Fitting an antibody to an archaeal PaaX-like domain

An arginine set among acidic side chains marked this site on the target, an archaeal transcriptional repressor PaaX-like N-terminal domain-containing protein. The binder was an antibody Fv with VH and VL chains. All structures and binding outcomes here were computational estimates, and none was measured.

Target sequence: MKHAVEHNQLKIRILKLLGSGDEDSDRVRELLREVDGLNLSQRAVEMALLRYWRQGLLKRERKGRRFRYVLTARGSARRDWLESQAP

Starting antibody: VH: QVQLVQSGAEVKKPGSSVKVSCKASGGSYRIAATSWVRQAPGQGLEYLGYIDQRYGTTNYNEKFKGRVTITADKSTSTAYMELSSLRSEDTAVYYCARGFFLPRSGSILIYVWGQGTMVTVSS VL: DVVMTQSPLSLPVTLGQPASISCRSSQSLLHSDGNNYLNWFQQRPGQSPRRLIYKASDRFSGVPDRFSGSGSGTDFTLKISRVEAEDVGVYYCMQSLQSPYTFGQGTKLEIK

Co-folded model of the target and the binder:
């Protein structure tokens, strides 16, 4: 039985990680595991990044066979707002 | 979880070289930077340098004046640190540490350490 | 090289009481991206260092919330709100803004 990760908690963690520069899904996945203790599949990470990109929180650029993601201004504002609501 | 396992303890004579290995399991080779840090007996920590495994670029602490060489081997997921022209002052525990190189700042976010390798330099 | 100065170097603490460790850098650790590149590590007796805090105030997963980091620029603090027996060890700050990265001297935390 997989434990649900709250969508806002995952969003906060990913948006924080991307605040330090552009990252691809492999780096995001390993950072989530090692920094935040979140063990997500590669596909789950890719789907989250795609969702945030569709929401205008991220922009992306293809580098080789992978996308690199970076926060937009809207993404940075959303991260800061979500962090202010966290207990 | 990523684990780092280092090679065993070594006893060396002055003027010789030592090469310490650091094998990673449970993580991706290309996203890592491997740092090397030493600790002389009863002393604090001293940074030697790193390798950014994505691009193969290295950075060394100039204190060692080209005596240190850091490499990595993708096929074995192993990083190496070689220290040449050994002196008694080089007696220390040598640690590898895995992190992410953050190109925007030039920083490394270290999140796991190896168990350490004791290197003793004596006559 | 950026000099990192910790105080105190020895910190005896009564179990259950708070502890505070200062780390001061000879140059600002605040990057133009708004982050302070100051890290905290714990080294328990006979063990290798382990991660605690990155970017001055961000806790790694698995680090108890009684550990907190604060500060900016040149002055940083690690606080333990209620010291437990497992907290015994040496605490190091490390700047990771300028090569070579440099550590403070360490603060030995002991239960008195």
């Amino acid at each position: 039985m997989k434990h649900a990760v709250e969508h806002n908690q995952l969003k906060i963690r990913i948006l924080k990680l991307l605040g330090s520069g552009d990252e691809d899904s492999d780096r995001v996945r390993e950072l989530l595991r090692e920094v935040d203790g979140l063990n997500l599949s590669q596909r789950a990470v890719e789907m989250a990044l795609l969702r945030y990109w569709r929401q205008g929180l991220l922009k992306r650029e293809r580098k080789g066979r992978r996308f690199r993601y970076v926060l937009t201004a809207r993404g940075s504002a959303r991260r800061d707002w979500l962090e202010s609501q966290a207990p | 979880q990523v684990q780092l396992v280092q090679s065993g303890a070594e006893v060396k004579k002055p003027g010789s070289s030592v090469k310490v290995s650091c094998k990673a399991s449970g993580g991706s080779y290309r996203i890592a930077a491997t740092s090397w840090v030493r600790q002389a007996p009863g002393q604090g920590l001293e940074y030697l340098g790193y390798i950014d495994q994505r691009y193969g670029t290295t950075n060394y602490n100039e204190k060692f004046k080209g005596r240190v060489t850091i490499t990595a081997d993708k096929s074995t997921s192993t990083a190496y640190m070689e220290l040449s022209s050994l002196r008694s002052e080089d007696t220390a525990v040598y640690y590898c540490a895995r992190g992410f190189f953050l190109p925007r700042s030039g920083s490394i976010l270290i999140y796991v350490w190896g168990q350490g390798t004791m290197v003793t330099v004596s006559s | 090289d950026v000099v990192m100065t910790q105080s105190p170097l020895s910190l005896p603490v009564t179990l259950g009481q708070p502890a505070s460790i200062s780390c001061r850098s000879s140059q600002s650790l605040l990057h133009s991206d708004g982050n302070n590149y100051l890290n905290w590590f714990q080294q328990r007796p006979g063990q290798s260092p382990r991660r605690l805090i990155y970017k001055a105030s961000d806790r790694f997963s698995g680090v108890p919330d009684r550990f907190s980091g604060s500060g900016s620029g040149t002055d940083f603090t690690l606080k333990i709100s209620r010291v437990e027996a497992e907290d015994v060890g040496v605490y190091y700050c490390m700047q990771s803004l300028q090569s070579p990265y440099t550590f403070g001297q360490g603060t030995k935390l002991e239960i008195k």

Residues were numbered sequentially along each chain, rather than by an antibody scheme. That arginine, Arg27, shared a target helix with Asp26, Glu30, Leu31, Glu34 and Val35, just after an acidic loop. VH covered much of the helix, while VL met its far end and the target's Lys16 and Ser20. Each step was compared with the parent sequence, the best design up to that point.

The first step, VH R104Y in CDR-H3, left the modelled interface about as good as before. Arginine had rested against target Ser20 and Gly21, and tyrosine also reached Gly19. The wider contact brought no clear advantage, so Arg104 stayed.

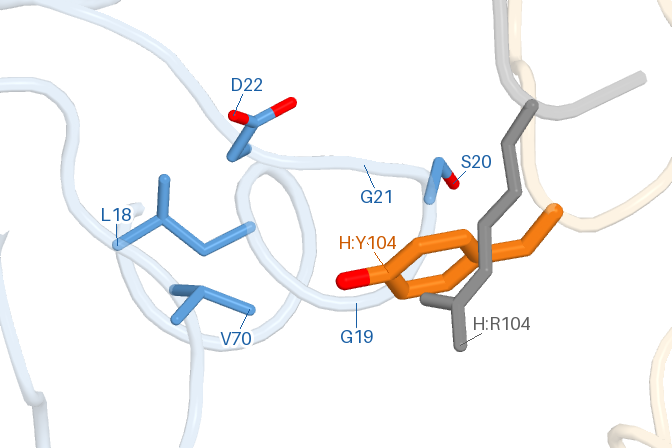
VH R104Y near target Gly19, Ser20 and Gly21, with the old side chain in gray, the new one in orange and target residues in blue. The close-ups each come from a single predicted structure, whose polar contacts are dashed; a bond that most other predictions lack is treated as absent in the text.

VL F60N, in CDR-L2, was expected to hurt greatly. Phenylalanine had covered target Val35, whereas the asparagine variant could not be placed reliably. A small polar amide was probably a poor substitute for a ring against this hydrophobic side chain, and Phe60 was kept.

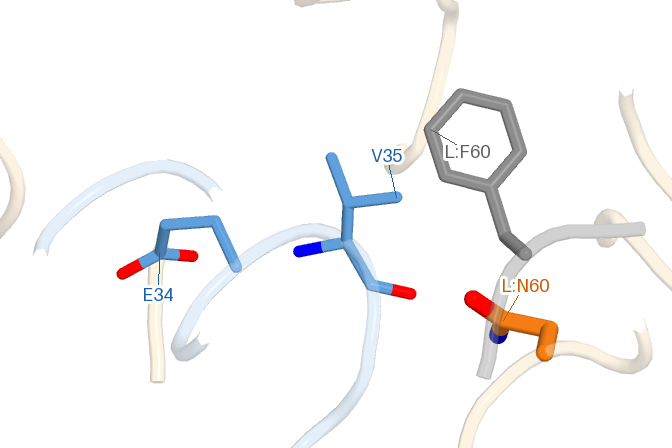
VL F60N beside target Glu34 and Val35.

With VH R98K, at the base of CDR-H3, the modelled interface deteriorated sharply. Arg98 had formed a salt bridge with target Glu30. Lysine preserved the charge but gave no dependable pose, suggesting that arginine's reach or its broad guanidinium group mattered. The arginine remained.

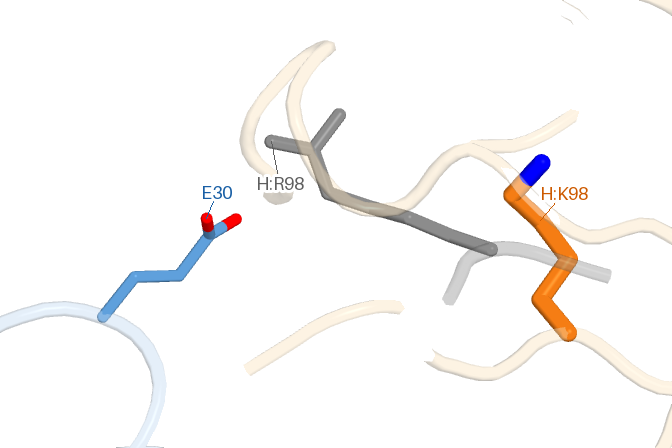
VH R98K with target Glu30.

The CDR-L2 replacement VL S61M was also expected to hurt badly and was dropped. Serine had lain against target Asp36 and made a backbone-to-backbone hydrogen bond with Val35. The variant's placement was uncertain, but a long nonpolar side chain may have suited this polar helix end poorly.

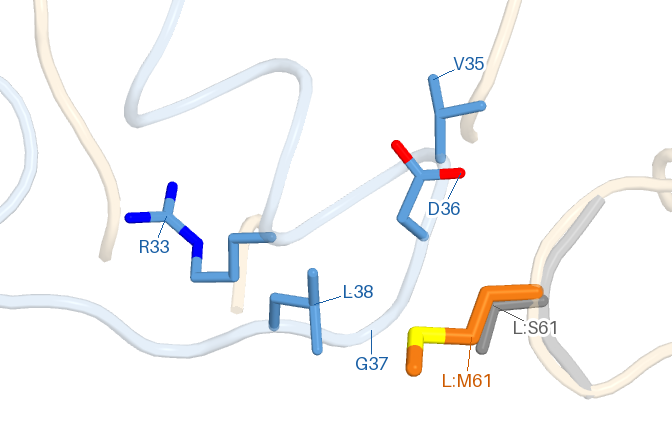
VL S61M, laid onto the parent's pose, near target Val35, Asp36 and Gly37.

VH L102V, in CDR-H3, caused a large deterioration in the modelled interface and was rejected. Leucine had only grazed target Ser20 and Arg27, and valine yielded no trustworthy pose. Such light contacts did not explain so large a loss, although a shorter, beta-branched residue might have altered the loop.

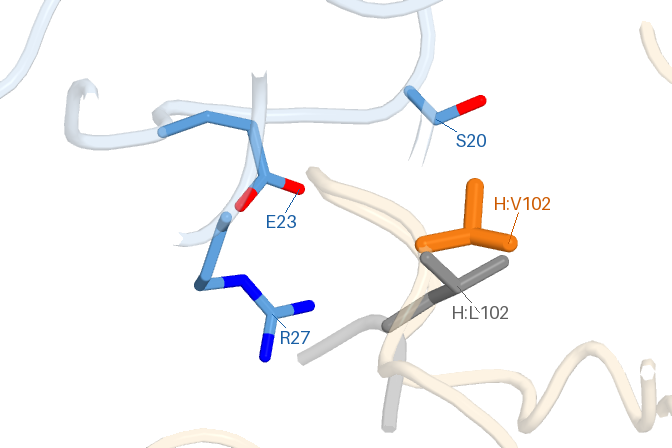
VH L102V, laid onto the parent's pose, near target Ser20, Glu23 and Arg27.

In the same loop, VH F100A was expected to hurt severely. The phenyl ring had lain across target Arg27, Glu30 and Leu31. Alanine's methyl group presumably left that surface uncovered, and the variant, which had no reliable pose, was discarded.

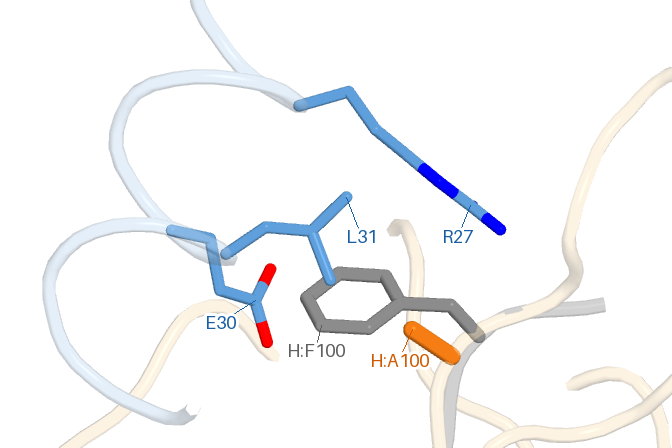
VH F100A facing target Arg27, Glu30 and Leu31.

The next step combined VH F100Y with VL S99L in CDR-L3, and the modelled interface deteriorated. Tyrosine added a hydroxyl to the ring lying on the target helix, while leucine replaced a serine with no steady target contact. The new pose was uncertain and neither replacement was tried alone, so the loss could not be assigned. Both were dropped.

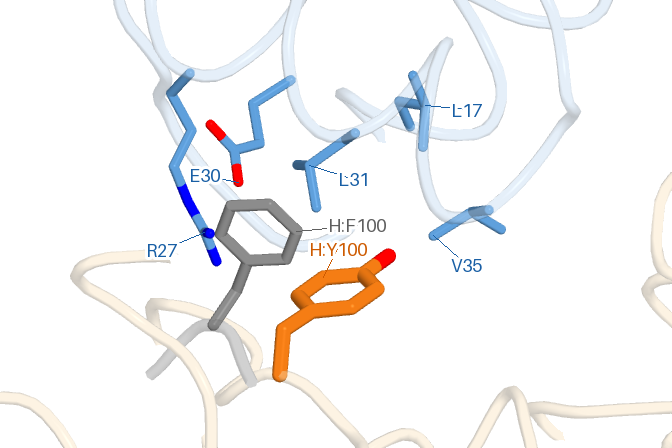
VH F100Y among target Leu17, Arg27, Glu30 and Leu31.

VH F100R was expected to hurt a great deal and was not kept. It exchanged the ring for a flexible, positively charged side chain, and no convincing pose emerged. Lost packing on target Leu31 and repulsion from Arg27 were both plausible causes.

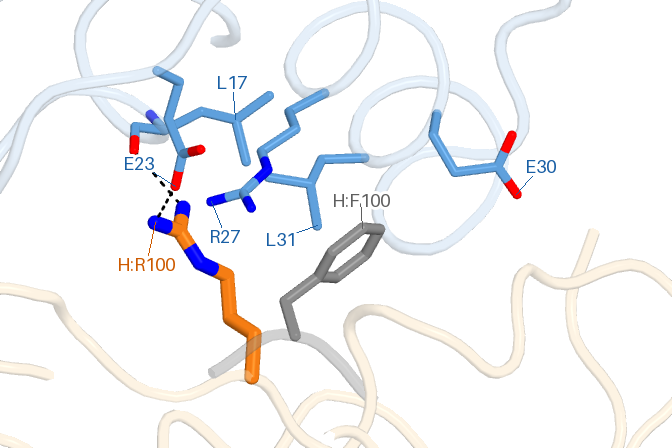
VH F100R near target Glu23, Arg27, Glu30 and Leu31.

With VH F100H, the modelled interface improved. Histidine still packed against target Arg27 and Leu31, though no longer against Glu30, and VH Arg30 lost its salt bridge to target Asp24. These contacts did not account for the gain, but the replacements at this position together suggested a preference for a compact ring, with some polarity welcome. His100 entered the parent sequence.

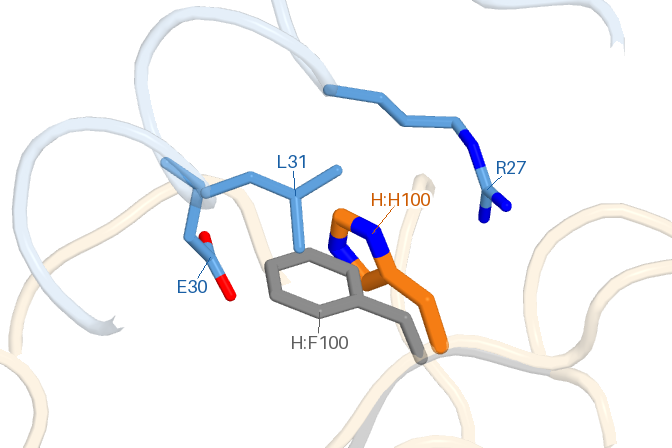
VH F100H against target Arg27, Glu30 and Leu31.

VH L102W was expected to help, and it was carried forward. Where leucine had merely brushed the target, tryptophan packed against Ser20 and hydrogen-bonded to Glu23. VH His100 gained hydrogen bonds to target Glu23 and Arg27, and VL Asn35 bonded to Ser20, although VH Phe101 lost its backbone bond to Arg27. The large indole seemed to span a gap that leucine and valine could not fill.

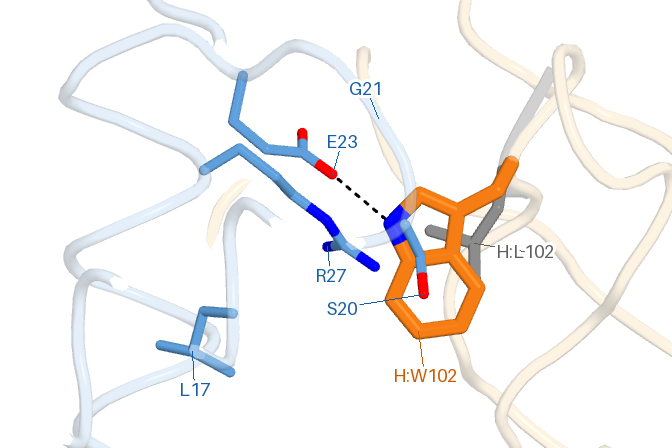
VH L102W near target Leu17, Ser20, Glu23 and Arg27.

After VH S105G, also in CDR-H3, the modelled interface deteriorated. Serine's faint contact with target Ser20 disappeared, as did the hydrogen bonds from VH Trp102 to Glu23 and from VL Asn35 to Ser20. New packing of Trp102 against target Leu17 and Leu31 did not compensate. Glycine may have loosened the loop, and Ser105 was retained.

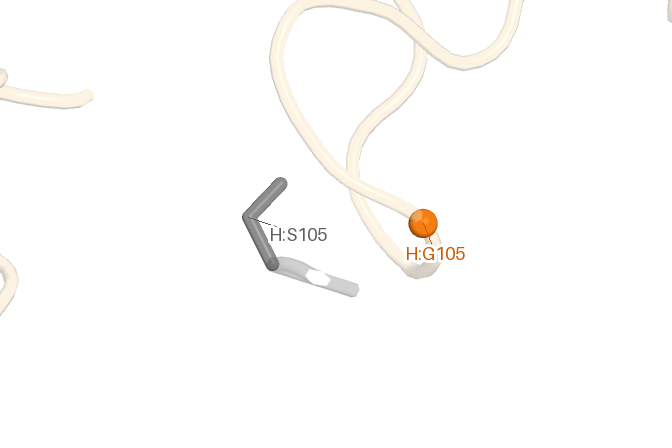
VH S105G, with the old binder laid onto the new pose and no target residue close enough to draw.

Nearby, VH P103S was expected to hurt. Proline had made no steady target contact, whereas serine hydrogen-bonded to Glu23 and the backbone of Asp22. However, the pose shifted, breaking the salt bridge from VH Arg98 to target Glu30 and the packing of VH His100 against Arg27. The new bonds apparently cost more than they supplied, so proline stayed.

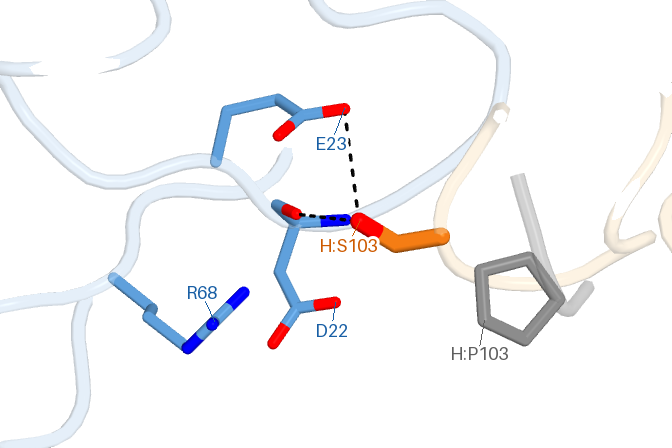
VH P103S near target Asp22, Glu23 and Arg68.

Together, VH I31K in CDR-H1 and VH F101V in CDR-H3 improved the modelled interface, and both joined the parent sequence. Ile31 had packed against target Asp26 and Arg27. Lysine kept the Arg27 contact and formed salt bridges with Asp24 and Asp26, despite approaching the target's positive Arg66. Neither residue at VH position 101 touched the target steadily, but VH Pro103 now rested on Gly21 and Glu23, and VH Arg104 gained a backbone bond to Ser20, while VH Trp102 lost its bond to Glu23. Charge pairing and loop adjustment could each have contributed, and this step did not separate them.

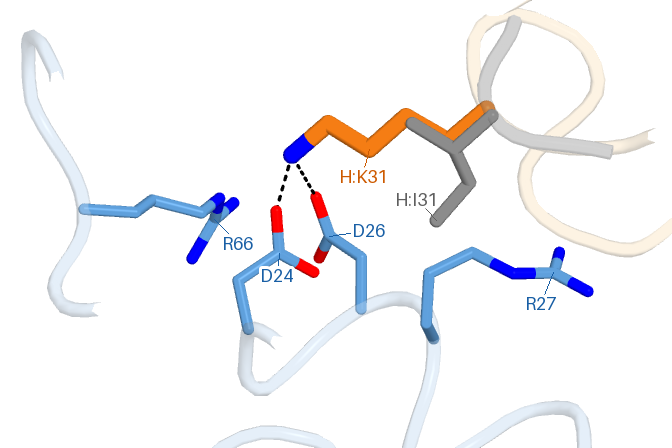
VH I31K among target Asp24, Asp26, Arg27 and Arg66.

VL S61N was expected to make little difference, so serine remained. Asparagine preserved the backbone bond to target Val35 and the packing against Asp36, and also touched Gly37. Unlike methionine, a modestly sized polar residue appeared to be tolerated.

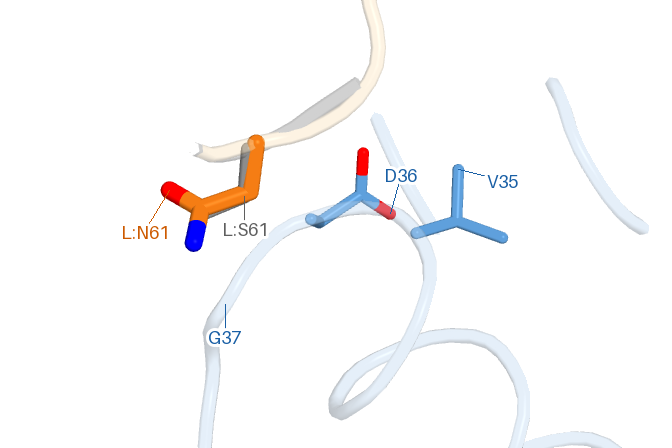
VL S61N beside target Val35, Asp36 and Gly37.

Repeated on the newer parent sequence, VH P103S left the modelled interface about level and was not adopted. Serine traded proline's packing against target Gly21 and Glu23 for hydrogen bonds to Asp22. Elsewhere, VH Lys31 lost its backbone bond to target Arg27, and VH Tyr55 its bond to Arg68. Gains and losses seemed to cancel, a reminder that a replacement's effect depended on the surrounding sequence.

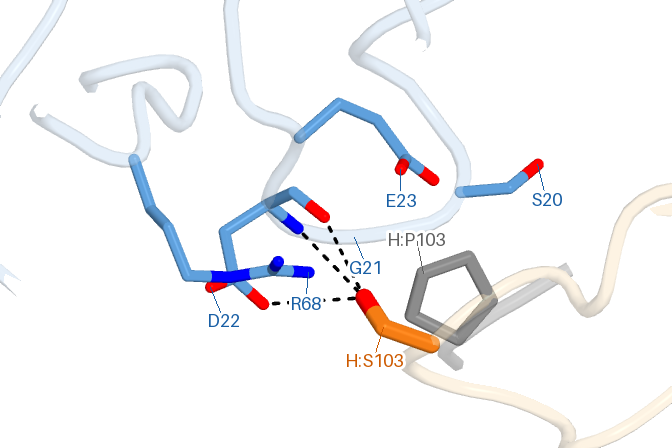
VH P103S near target Gly21, Asp22, Glu23 and Arg68.

The best design overall carried VH I31K, F100H, F101V and L102W with VL unchanged, and its modelled interface was far better than the starting one.

Final antibody: VH: QVQLVQSGAEVKKPGSSVKVSCKASGGSYRKAATSWVRQAPGQGLEYLGYIDQRYGTTNYNEKFKGRVTITADKSTSTAYMELSSLRSEDTAVYYCARGHVWPRSGSILIYVWGQGTMVTVSS VL: DVVMTQSPLSLPVTLGQPASISCRSSQSLLHSDGNNYLNWFQQRPGQSPRRLIYKASDRFSGVPDRFSGSGSGTDFTLKISRVEAEDVGVYYCMQSLQSPYTFGQGTKLEIK

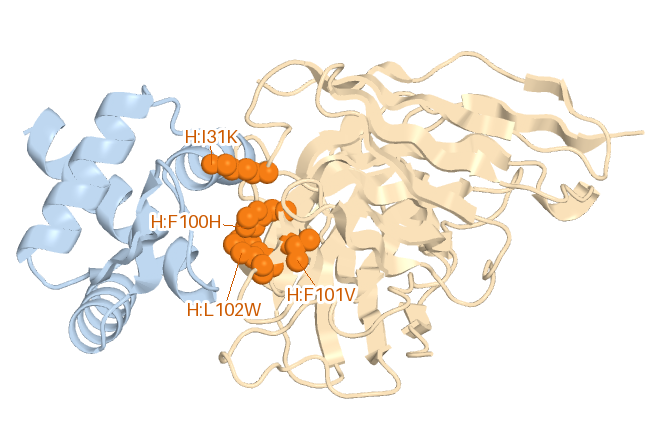
The final complex, with the target in pale blue, the binder in pale orange and the side chains that differed from the start as orange spheres.

Against this target, the predictions favored a compact ring at VH 100, preferably histidine, over target Arg27 and Leu31, and arginine at VH 98 opposite Glu30. They favored a large aromatic at VH 102 against target Leu17 and Ser20, and lysine at VH 31 beside Asp24 and Asp26, at least when paired with valine at VH 101. At the helix end, they preferred phenylalanine at VL 60 on target Val35 and a small polar residue at VL 61. The changes to avoid were shrinking the packing residues, substituting lysine for VH Arg98, and placing arginine at VH 100, glycine at VH 105 or methionine at VL 61. Extra hydrogen bonds from VH 103 to the acidic loop brought no predicted benefit when established contacts were lost with them.